# Editing an antibody Fv against bacterial acylphosphatase

Target, a bacterial acylphosphatase: MQHVHLLVKGRVQGVGFRFSAQQKAKEFNITGWVRNRNDGSVEIEAEGQDEDMTSFIEAIKQGPSPYAKITDVDIDEASTLEGYKAFDIK

Starting Fv, with heavy chain (HC) and light chain (LC) each numbered sequentially: VH: QVQLQQSGPRLVRPSQTLSLTCAISGDSISTTSIYWSWIRQSPSRGLEWLGRTVYYDTWKNEYAVSVKSRITVNPDTSRNQFTLQLNSVTPEDTALYYCARGGDPDDPDNEFYWGQGTLVTVSS VL: QSALTQPASVSGSPGQSITISCTGTSSDVKGLFLVTWYQQHPDKAPKVLLYYVSRRPSGVSSRFSGSKSGNTASLTISGLQAEDQADYHCSSLDSNAHRVFGGGTKLTVL

A model of the two together, with the target as the first chain:
Amino acid sequence: MQHVHLLVKGRVQGVGFRFSAQQKAKEFNITGWVRNRNDGSVEIEAEGQDEDMTSFIEAIKQGPSPYAKITDVDIDEASTLEGYKAFDIK
Amino acid sequence: QVQLQQSGPRLVRPSQTLSLTCAISGDSISTTSIYWSWIRQSPSRGLEWLGRTVYYDTWKNEYAVSVKSRITVNPDTSRNQFTLQLNSVTPEDTALYYCARGGDPDDPDNEFYWGQGTLVTVSS
Amino acid sequence: QSALTQPASVSGSPGQSITISCTGTSSDVKGLFLVTWYQQHPDKAPKVLLYYVSRRPSGVSSRFSGSKSGNTASLTISGLQAEDQADYHCSSLDSNAHRVFGGGTKLTVL
């Protein structure tokens, strides 16, 4: 069970990223949330099993929306779980 | 509550510049991550998204390919408004022009607020 | 030519259900991501009915529902009422992530 924070940079706002990330989170049984940041990046908090998390992170890196253009993904692992129950778009 | 009030001329001659203004009340144009857009509607082409400006640390613009060479969308923070300039108009630019707040298709919680519309006729 | 094709008109009687289609005609709109449906009464600006294909904003009747299969999205209006008589538009994103609209559908309630 992992808790990770992702900061996704590129052409990632206004391209269906948050919706697509939510669909991928449901596919891989990931809870957490996704939001747009004021600097044009997208921020994700994600919790799930290790193998599911690996699949989710890979899907995010490949661009879950066909219109997204990702230039960088910063990933940080947290030491504790928040206990998210669903994956929300904020 | 957010309201958008449009102003500008209703008749423009071919080859001139169409200029419209959208004044904002109940919100700030400087609100980050909010799209401020222009959309037009004509019987022959229906609704057409023309372009938008948005503030992410700086102002960022996107324009429809069909008008990209002729269009500018400008924010005016001191007057809390934004403008459309469309250069070198032809009769095919005759349309009902709307300004709008929101309309980021990736934002499920924003309401899409529209101005009242301005019918602009381009003819000699 | 719109990248999204809608029927020019549809009609129905009060109480019936009707469906309006929106079809992506090019690779740029294949998959129809972020489909949004709008209702537009005469002399008024469009109003969002559905976003993300099928999600309803607060205040929109559950009589409006949406779905997607392949390159076609559908708006279904159940329990048709006289006030549903309006123009209906769909939109999606193109390959530049710009919003594109269908040609619109005039719904007549008979």

All structures and binding effects described here were computed, and none were measured.

## 1. LC R55Y, L93V and N96Q

After LC R55Y in CDR-L2, with L93V and N96Q in CDR-L3, the binder was predicted to hold the target about as tightly as its parent, the starting Fv. LC Tyr55 traded a hydrogen bond to target Gln22 for one to Gln23 and removed a positive charge near target Lys26. LC positions 93 and 96 lost their backbone hydrogen bonds to target Tyr67 and Arg11, while LC Phe33 gained contact with target Val15. Gains and losses may have cancelled, and the edits were not kept.

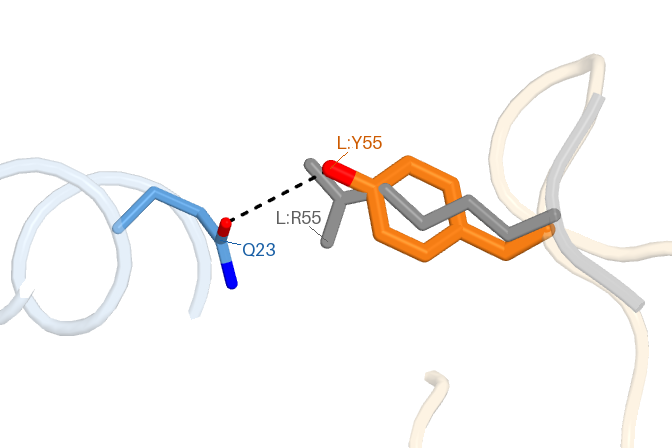
LC R55Y near target Gln23, with the old binder laid onto the new pose, the old side chain gray, the new one orange and the target blue. In every panel, a dashed line is a polar contact in that particular model; a bond that most other predictions lack is treated as absent in the text.

## 2. HC D107Y and P108Q

The variant with HC D107Y and P108Q, both in CDR-H3, was expected to keep roughly the parent's affinity. HC Asp107 had only grazed target Arg18, and tyrosine found no lasting partner. HC Gln108 lay against target Ile89 as proline had. Little changed at the interface, and the parent stayed.

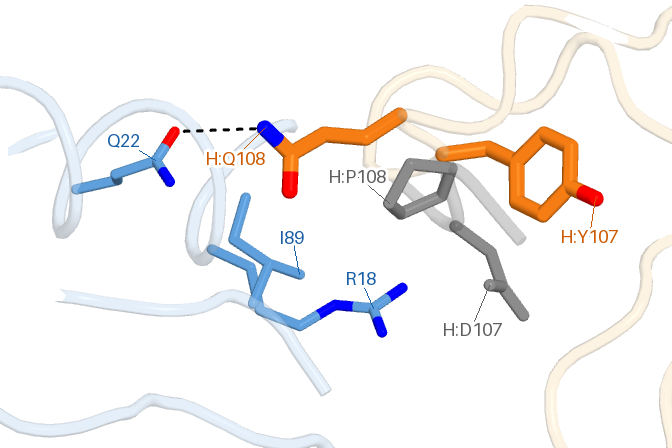
HC D107Y and P108Q with target Arg18, Gln22 and Ile89.

## 3. LC L34P and D94N

Relative to the parent, LC L34P in CDR-L1 and D94N in CDR-L3 made the modelled interaction neither stronger nor weaker. Proline gave up the leucine's packing against target Gly16 and Phe19, and LC position 94 still only brushed target Tyr67. That packing appeared dispensable in this parent. Neither edit was carried forward.

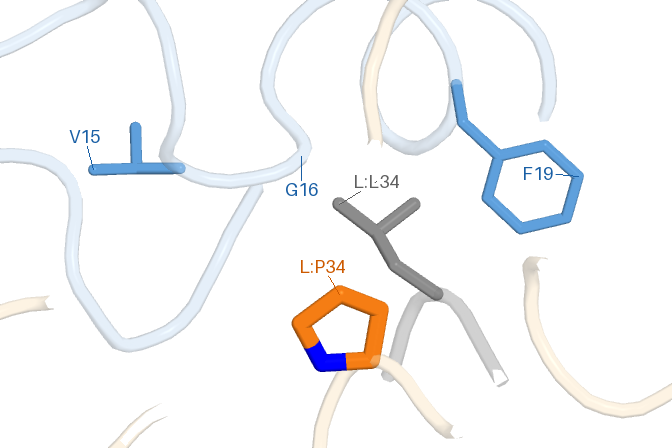
LC L34P beside target Val15, Gly16 and Phe19.

## 4. HC Y35L and LC L34S

Following HC Y35L in CDR-H1 and LC L34S in CDR-L1, predicted affinity fell far below the parent's. HC Tyr35 had lightly touched target Gly14, and LC Leu34 had covered target Gly16 and Phe19. The variant could not be placed reliably on the target, so contacts did not explain the drop. It was discarded.

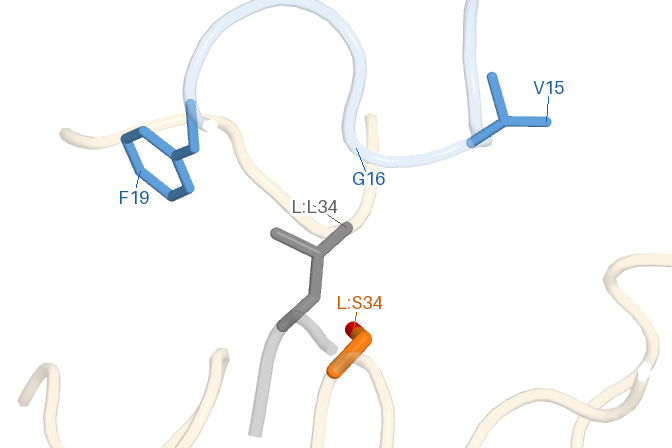
LC L34S with target Val15, Gly16 and Phe19.

## 5. HC D106Q and LC V29M

After HC D106Q in CDR-H3 and LC V29M in CDR-L1, the binder was predicted to hold the target more loosely than the parent did. HC Asp106 had hydrogen-bonded to the backbone of target Phe17, Arg18 and Phe19 and formed a salt bridge with Arg18. These residues begin a helix, where exposed NH groups suit a carboxylate, so a longer, neutral glutamine was probably a poor substitute. LC Val29 had scarcely reached target Tyr67, but its edit was not isolated and no reliable pose emerged. The parent was retained.

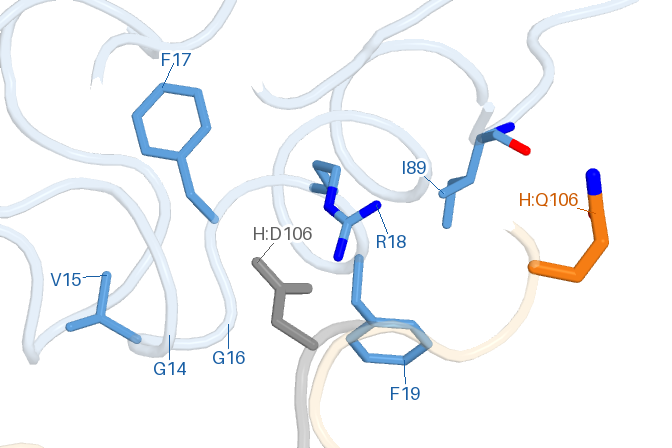
HC D106Q laid onto the earlier design's pose, with target Gly14 through Phe19 and Ile89.

## 6. HC D106Y and LC Y52W

The variant with HC D106Y and, in CDR-L2, LC Y52W was expected to lose much of the parent's affinity. Tyrosine put a bulky, uncharged ring where aspartate had met the target helix, and tryptophan enlarged a residue that had rested on target Phe19. Lost charge and crowding were both plausible causes, though the binding geometry was too uncertain to tell. Both edits were dropped.

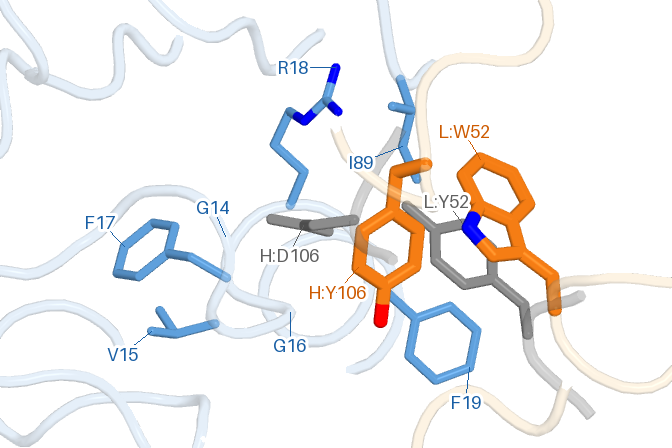
HC D106Y and LC Y52W with target Gly14 through Phe19 and Ile89.

## 7. HC D57S and LC V35S

Relative to the parent, HC D57S in CDR-H2 and LC V35S in CDR-L1 made the predicted interaction much stronger. HC Asp57 had only skimmed target Asn38. Serine hydrogen-bonded to that residue's backbone through both its own backbone and its hydroxyl, and settled against target Asp39. Removing a negative charge near Asp39 may have let the loop approach.

Elsewhere, HC Tyr56 reached target Asp39, and HC Tyr35 and Asp104 engaged target Gly14. HC Pro108, LC Leu34 and LC Arg55 lost contacts with target Ile89, Phe19 and Gln22, respectively. LC position 35 had no stable target contact before or after, although an indirect effect remained possible. This variant became the parent.

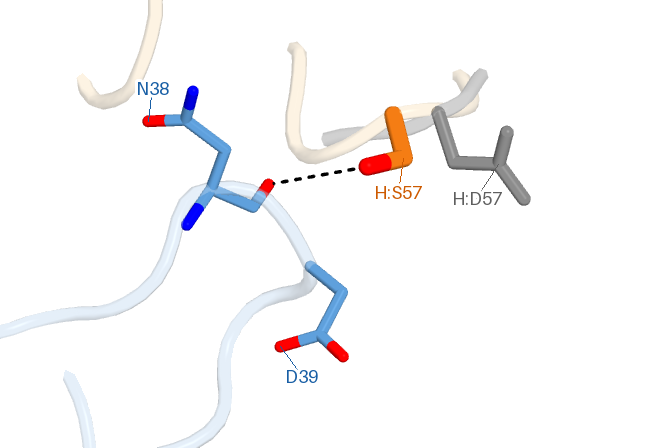
HC D57S beside target Asn38 and Asp39.

## 8. LC L34Y, Y52F and D94I

Following LC L34Y, Y52F and D94I, one in each LC CDR, computed affinity decreased sharply from the parent's. LC Phe52 still lay on target Phe19 but, lacking the hydroxyl, lost the hydrogen bond and packing at target Gly16. LC Tyr34 added hydrogen bonds to target Ser65 and the Val15 backbone, yet neighbouring LC Phe33 lost its hold on target Tyr67, perhaps displaced by the larger ring. LC position 94 remained peripheral. The new bonds apparently did not repay the losses, and the parent stayed.

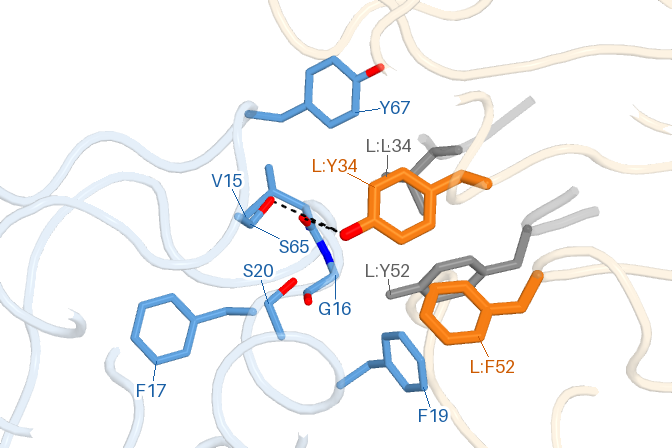
LC L34Y and Y52F with target residues including Val15, Gly16, Phe19, Ser65 and Tyr67.

## 9. HC Y35N and LC Y52D

After HC Y35N and LC Y52D, the binder was predicted to grip the target far more loosely than the parent did. The edits removed rings that had covered target Gly14 on the HC side and target Gly16 and Phe19 on the LC side. A charge beside the nonpolar Phe19 could be costly, but no dependable pose was available to support that reading. The variant was set aside.

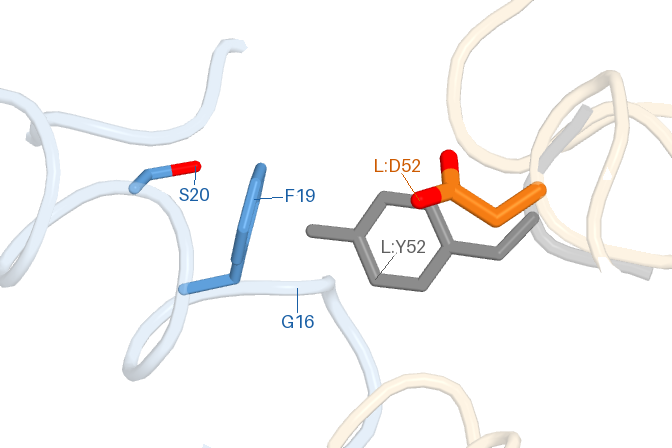
LC Y52D laid onto the earlier design's pose, with target Gly16, Phe19 and Ser20.

## 10. LC Y52S and A97W

The variant with LC Y52S and, in CDR-L3, A97W was expected to keep about the parent's affinity. LC Ser52 lost the tyrosine's contacts with target Gly16 and Phe19. LC Trp97 kept alanine's contact with target Arg11, extended onto Tyr67 and Lys69, and hydrogen-bonded to the Tyr67 backbone. Target Arg11 also gained a salt bridge to HC Glu62 but came near the like-charged HC Arg52. The tryptophan may have compensated for the missing tyrosine. Neither edit was kept.

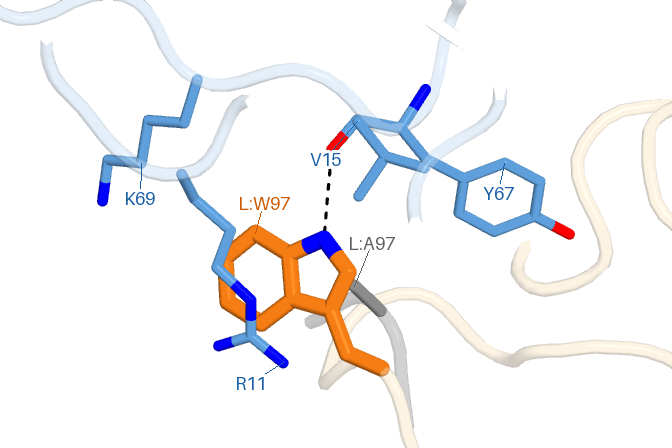
LC A97W with target Arg11, Val15, Tyr67 and Lys69.

## 11. HC T32L and D104Q, LC F33Y

Relative to the parent, HC T32L in CDR-H1, HC D104Q in CDR-H3 and LC F33Y in CDR-L1 made the modelled interaction much weaker. HC Asp104 had formed a salt bridge with target Arg18 and hydrogen bonds to Asn36 and the Gly14 backbone, whereas glutamine merely leaned on Gly14. LC Tyr33 kept target Pro66 but lost Tyr67. HC Leu32 still touched target Asn38, though HC Ser57 lost its bonds there. The broken polar network was a likely contributor, and the parent was retained.

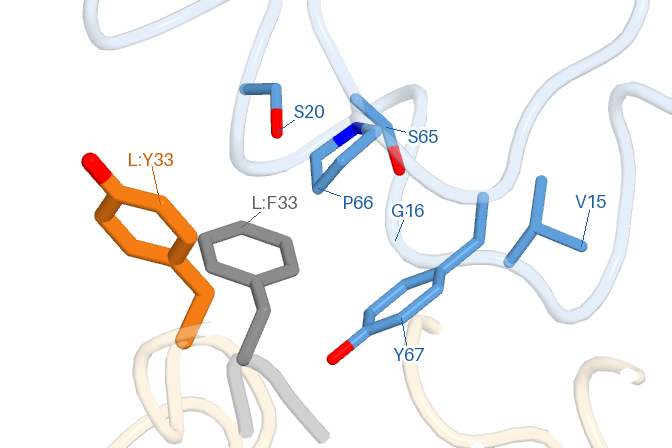
LC F33Y with target residues including Ser65, Pro66 and Tyr67.

## 12. LC F33I

Following LC F33I alone, predicted affinity increased over the parent's. Isoleucine preserved the packing against target Pro66 and Tyr67 and the backbone hydrogen bond to Tyr67. LC Leu32 gained its own backbone bond to target Tyr67, while LC Lys30 lost contact with target Pro66. An aromatic ring was evidently unnecessary, and the smaller hydrophobic side chain may have let CDR-L1 seat better. This variant became the parent.

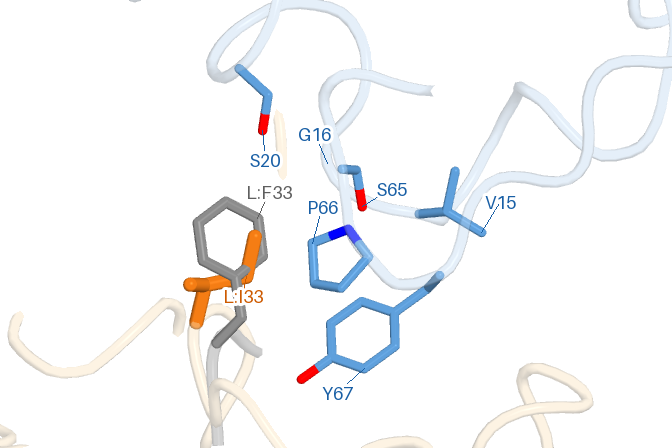
LC F33I with target residues including Ser65, Pro66 and Tyr67.

## 13. HC S57M, D104P and D106G

After HC S57M, D104P and D106G, the binder was predicted to hold the target far more loosely than the parent did. HC Pro104 lost the salt bridge to target Arg18 and the bonds to Gly14 and Asn36. HC Gly106 had no side chain to offer the target's helix backbone. HC Met57 lay against target Asn38 and Asp39, while LC Leu32 and Tyr52 lost their hydrogen bonds to the target. Removing both carboxylates was the likeliest cause, although the edits were not separated. None was kept.

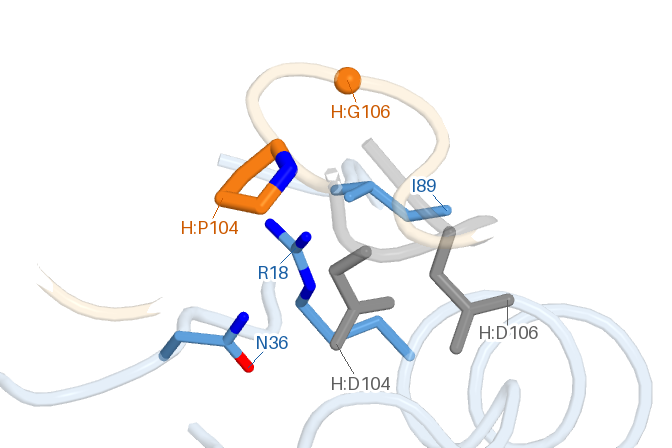
HC D104P and D106G with target Arg18, Asn36 and Ile89, the old binder laid onto the new pose.

## 14. HC S33N, Y35D and G102I

The variant with HC S33N and Y35D in CDR-H1 and G102I in CDR-H3 was expected to gain affinity over the parent. HC Ser33 had hardly reached target Gln13, whereas the longer asparagine packed against it and formed a hydrogen bond, as amides readily do with each other. HC Asp35 gave up tyrosine's contacts with target Gln13 and Gly14, and HC Ile102 had no lasting target contact. LC Leu93 gained packing with target Val15, and HC Ser57 lost it with target Asp39. HC Asn33 offered the most direct explanation, but credit belonged to the set, which was carried forward as the new parent.

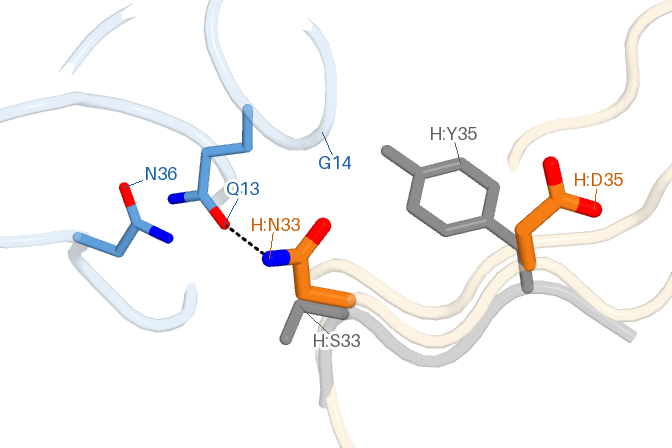
HC S33N and Y35D with target Gln13, Gly14 and Asn36.

## 15. HC Y56L and S57T

Relative to the parent, HC Y56L and S57T in CDR-H2 left the computed interaction about as strong. HC Tyr56 had spanned target Gln13, Asp39 and Gly40, while leucine reached only Gly40. HC Thr57 kept serine's hydrogen bonds to the target Asn38 backbone and added packing on Asp39, possibly offsetting the lost ring. The parent stayed.

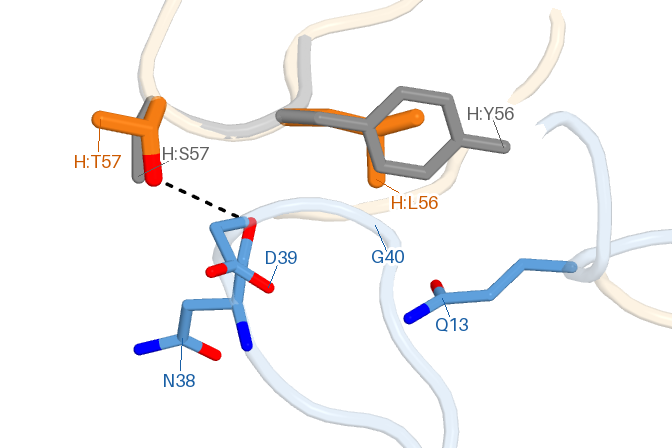
HC Y56L and S57T with target Gln13, Asn38, Asp39 and Gly40.

## 16. LC L32K and S92M

Following LC L32K in CDR-L1 and S92M in CDR-L3, predicted affinity dropped far below the parent's. LC Lys32 kept the backbone bond to target Tyr67, and LC Met92 lost only a glancing contact with it. Nearby, LC Leu34 and Leu93 came away from target Gly16 and Val15. The loops may have shifted, but these modest changes did not fully explain so large a drop. The edits were discarded.

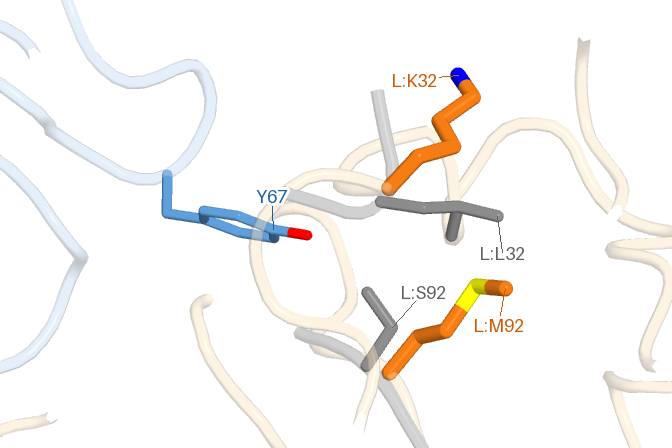
LC L32K and S92M with target Tyr67.

## 17. HC Y56V and S57G, LC L93V

After HC Y56V, HC S57G and LC L93V, the modelled binder held the target more loosely than the parent did. HC Val56 touched only target Gly40, losing Gln13 and Asp39. HC Gly57 kept the backbone pairing with target Asn38 but lacked the hydroxyl's bond. LC Val93 retained target Tyr67 but lost Val15, and LC Leu34 left target Gly16. Each edit shortened a side chain, and the losses probably added up. The parent was retained.

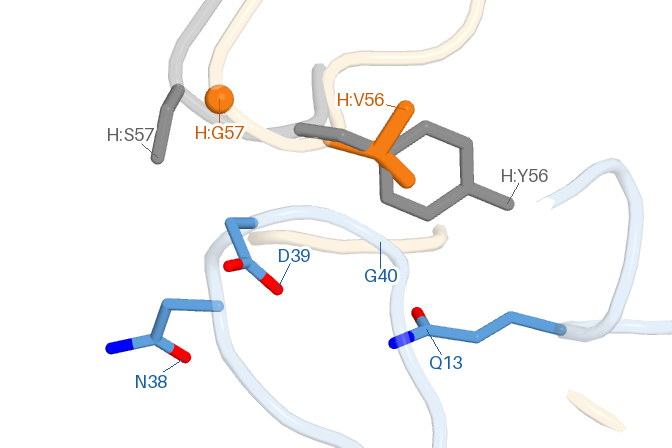
HC Y56V and S57G with target Gln13, Asn38, Asp39 and Gly40.

## 18. HC Y56N

The HC Y56N variant was expected to lose affinity relative to the parent. Asparagine hydrogen-bonded to target Gln13 but gave up the ring's packing across Gln13, Asp39 and Gly40. HC Thr32 and Ser57 also lost their contacts with target Asn38. The tyrosine thus seemed to help position its neighbours, a role the new hydrogen bond did not replace. The edit was not kept.

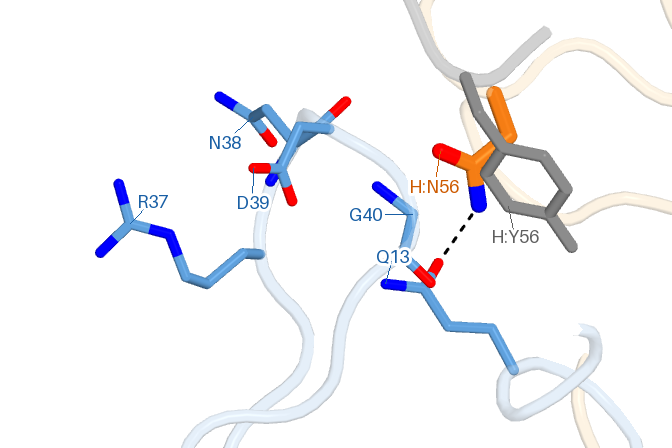
HC Y56N with target Gln13 and Arg37 through Gly40.

## The resulting design

Variant 14 was the best overall, with far better predicted binding than the starting Fv and a confidently modelled interface. It carried HC S33N, Y35D, D57S and G102I, and LC F33I and V35S.

Final sequence: VH: QVQLQQSGPRLVRPSQTLSLTCAISGDSISTTNIDWSWIRQSPSRGLEWLGRTVYYSTWKNEYAVSVKSRITVNPDTSRNQFTLQLNSVTPEDTALYYCARIGDPDDPDNEFYWGQGTLVTVSS VL: QSALTQPASVSGSPGQSITISCTGTSSDVKGLILSTWYQQHPDKAPKVLLYYVSRRPSGVSSRFSGSKSGNTASLTISGLQAEDQADYHCSSLDSNAHRVFGGGTKLTVL

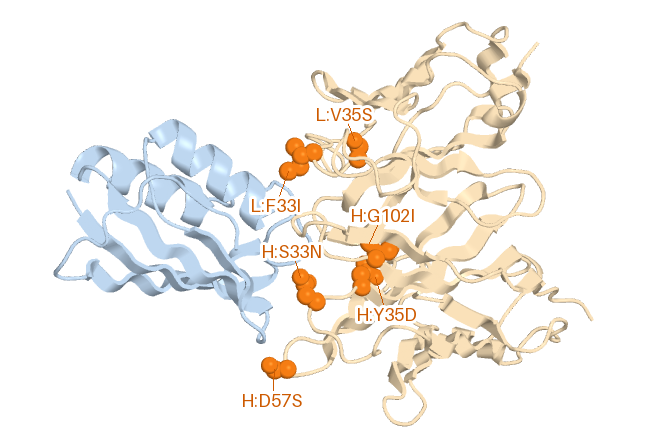
The whole final complex, with the target pale blue, the binder pale orange and side chains that differ from the start as orange spheres.

## What the target wants from a binder

The predictions favored aspartates at HC 104 and 106, the first linking target Gly14, Arg18 and Asn36 and the second meeting the backbone of target Phe17 to Phe19. Every variant that replaced either fared worse, though always alongside other edits.

Against target Asn38 to Gly40, they favored a small hydroxyl side chain at HC 57 and tyrosine at HC 56, with leucine tolerated beside Thr57. Asparagine at HC 33 suited target Gln13, as part of a combined change.

On the LC, isoleucine was preferred to phenylalanine at position 33, against target Pro66 and Tyr67, with the CDR-L1 backbone bonding to Tyr67. Leucines at LC 34 and 93 covered target Val15 and Tyr67. LC Tyr52 served target Gly16 and Phe19, and its replacement was tolerated only as serine paired with LC Trp97.

The predictions argued against removing those CDR-H3 carboxylates, placing an acid beside target Asp39, shrinking several packing residues at once, or trading broad packing for an isolated hydrogen bond.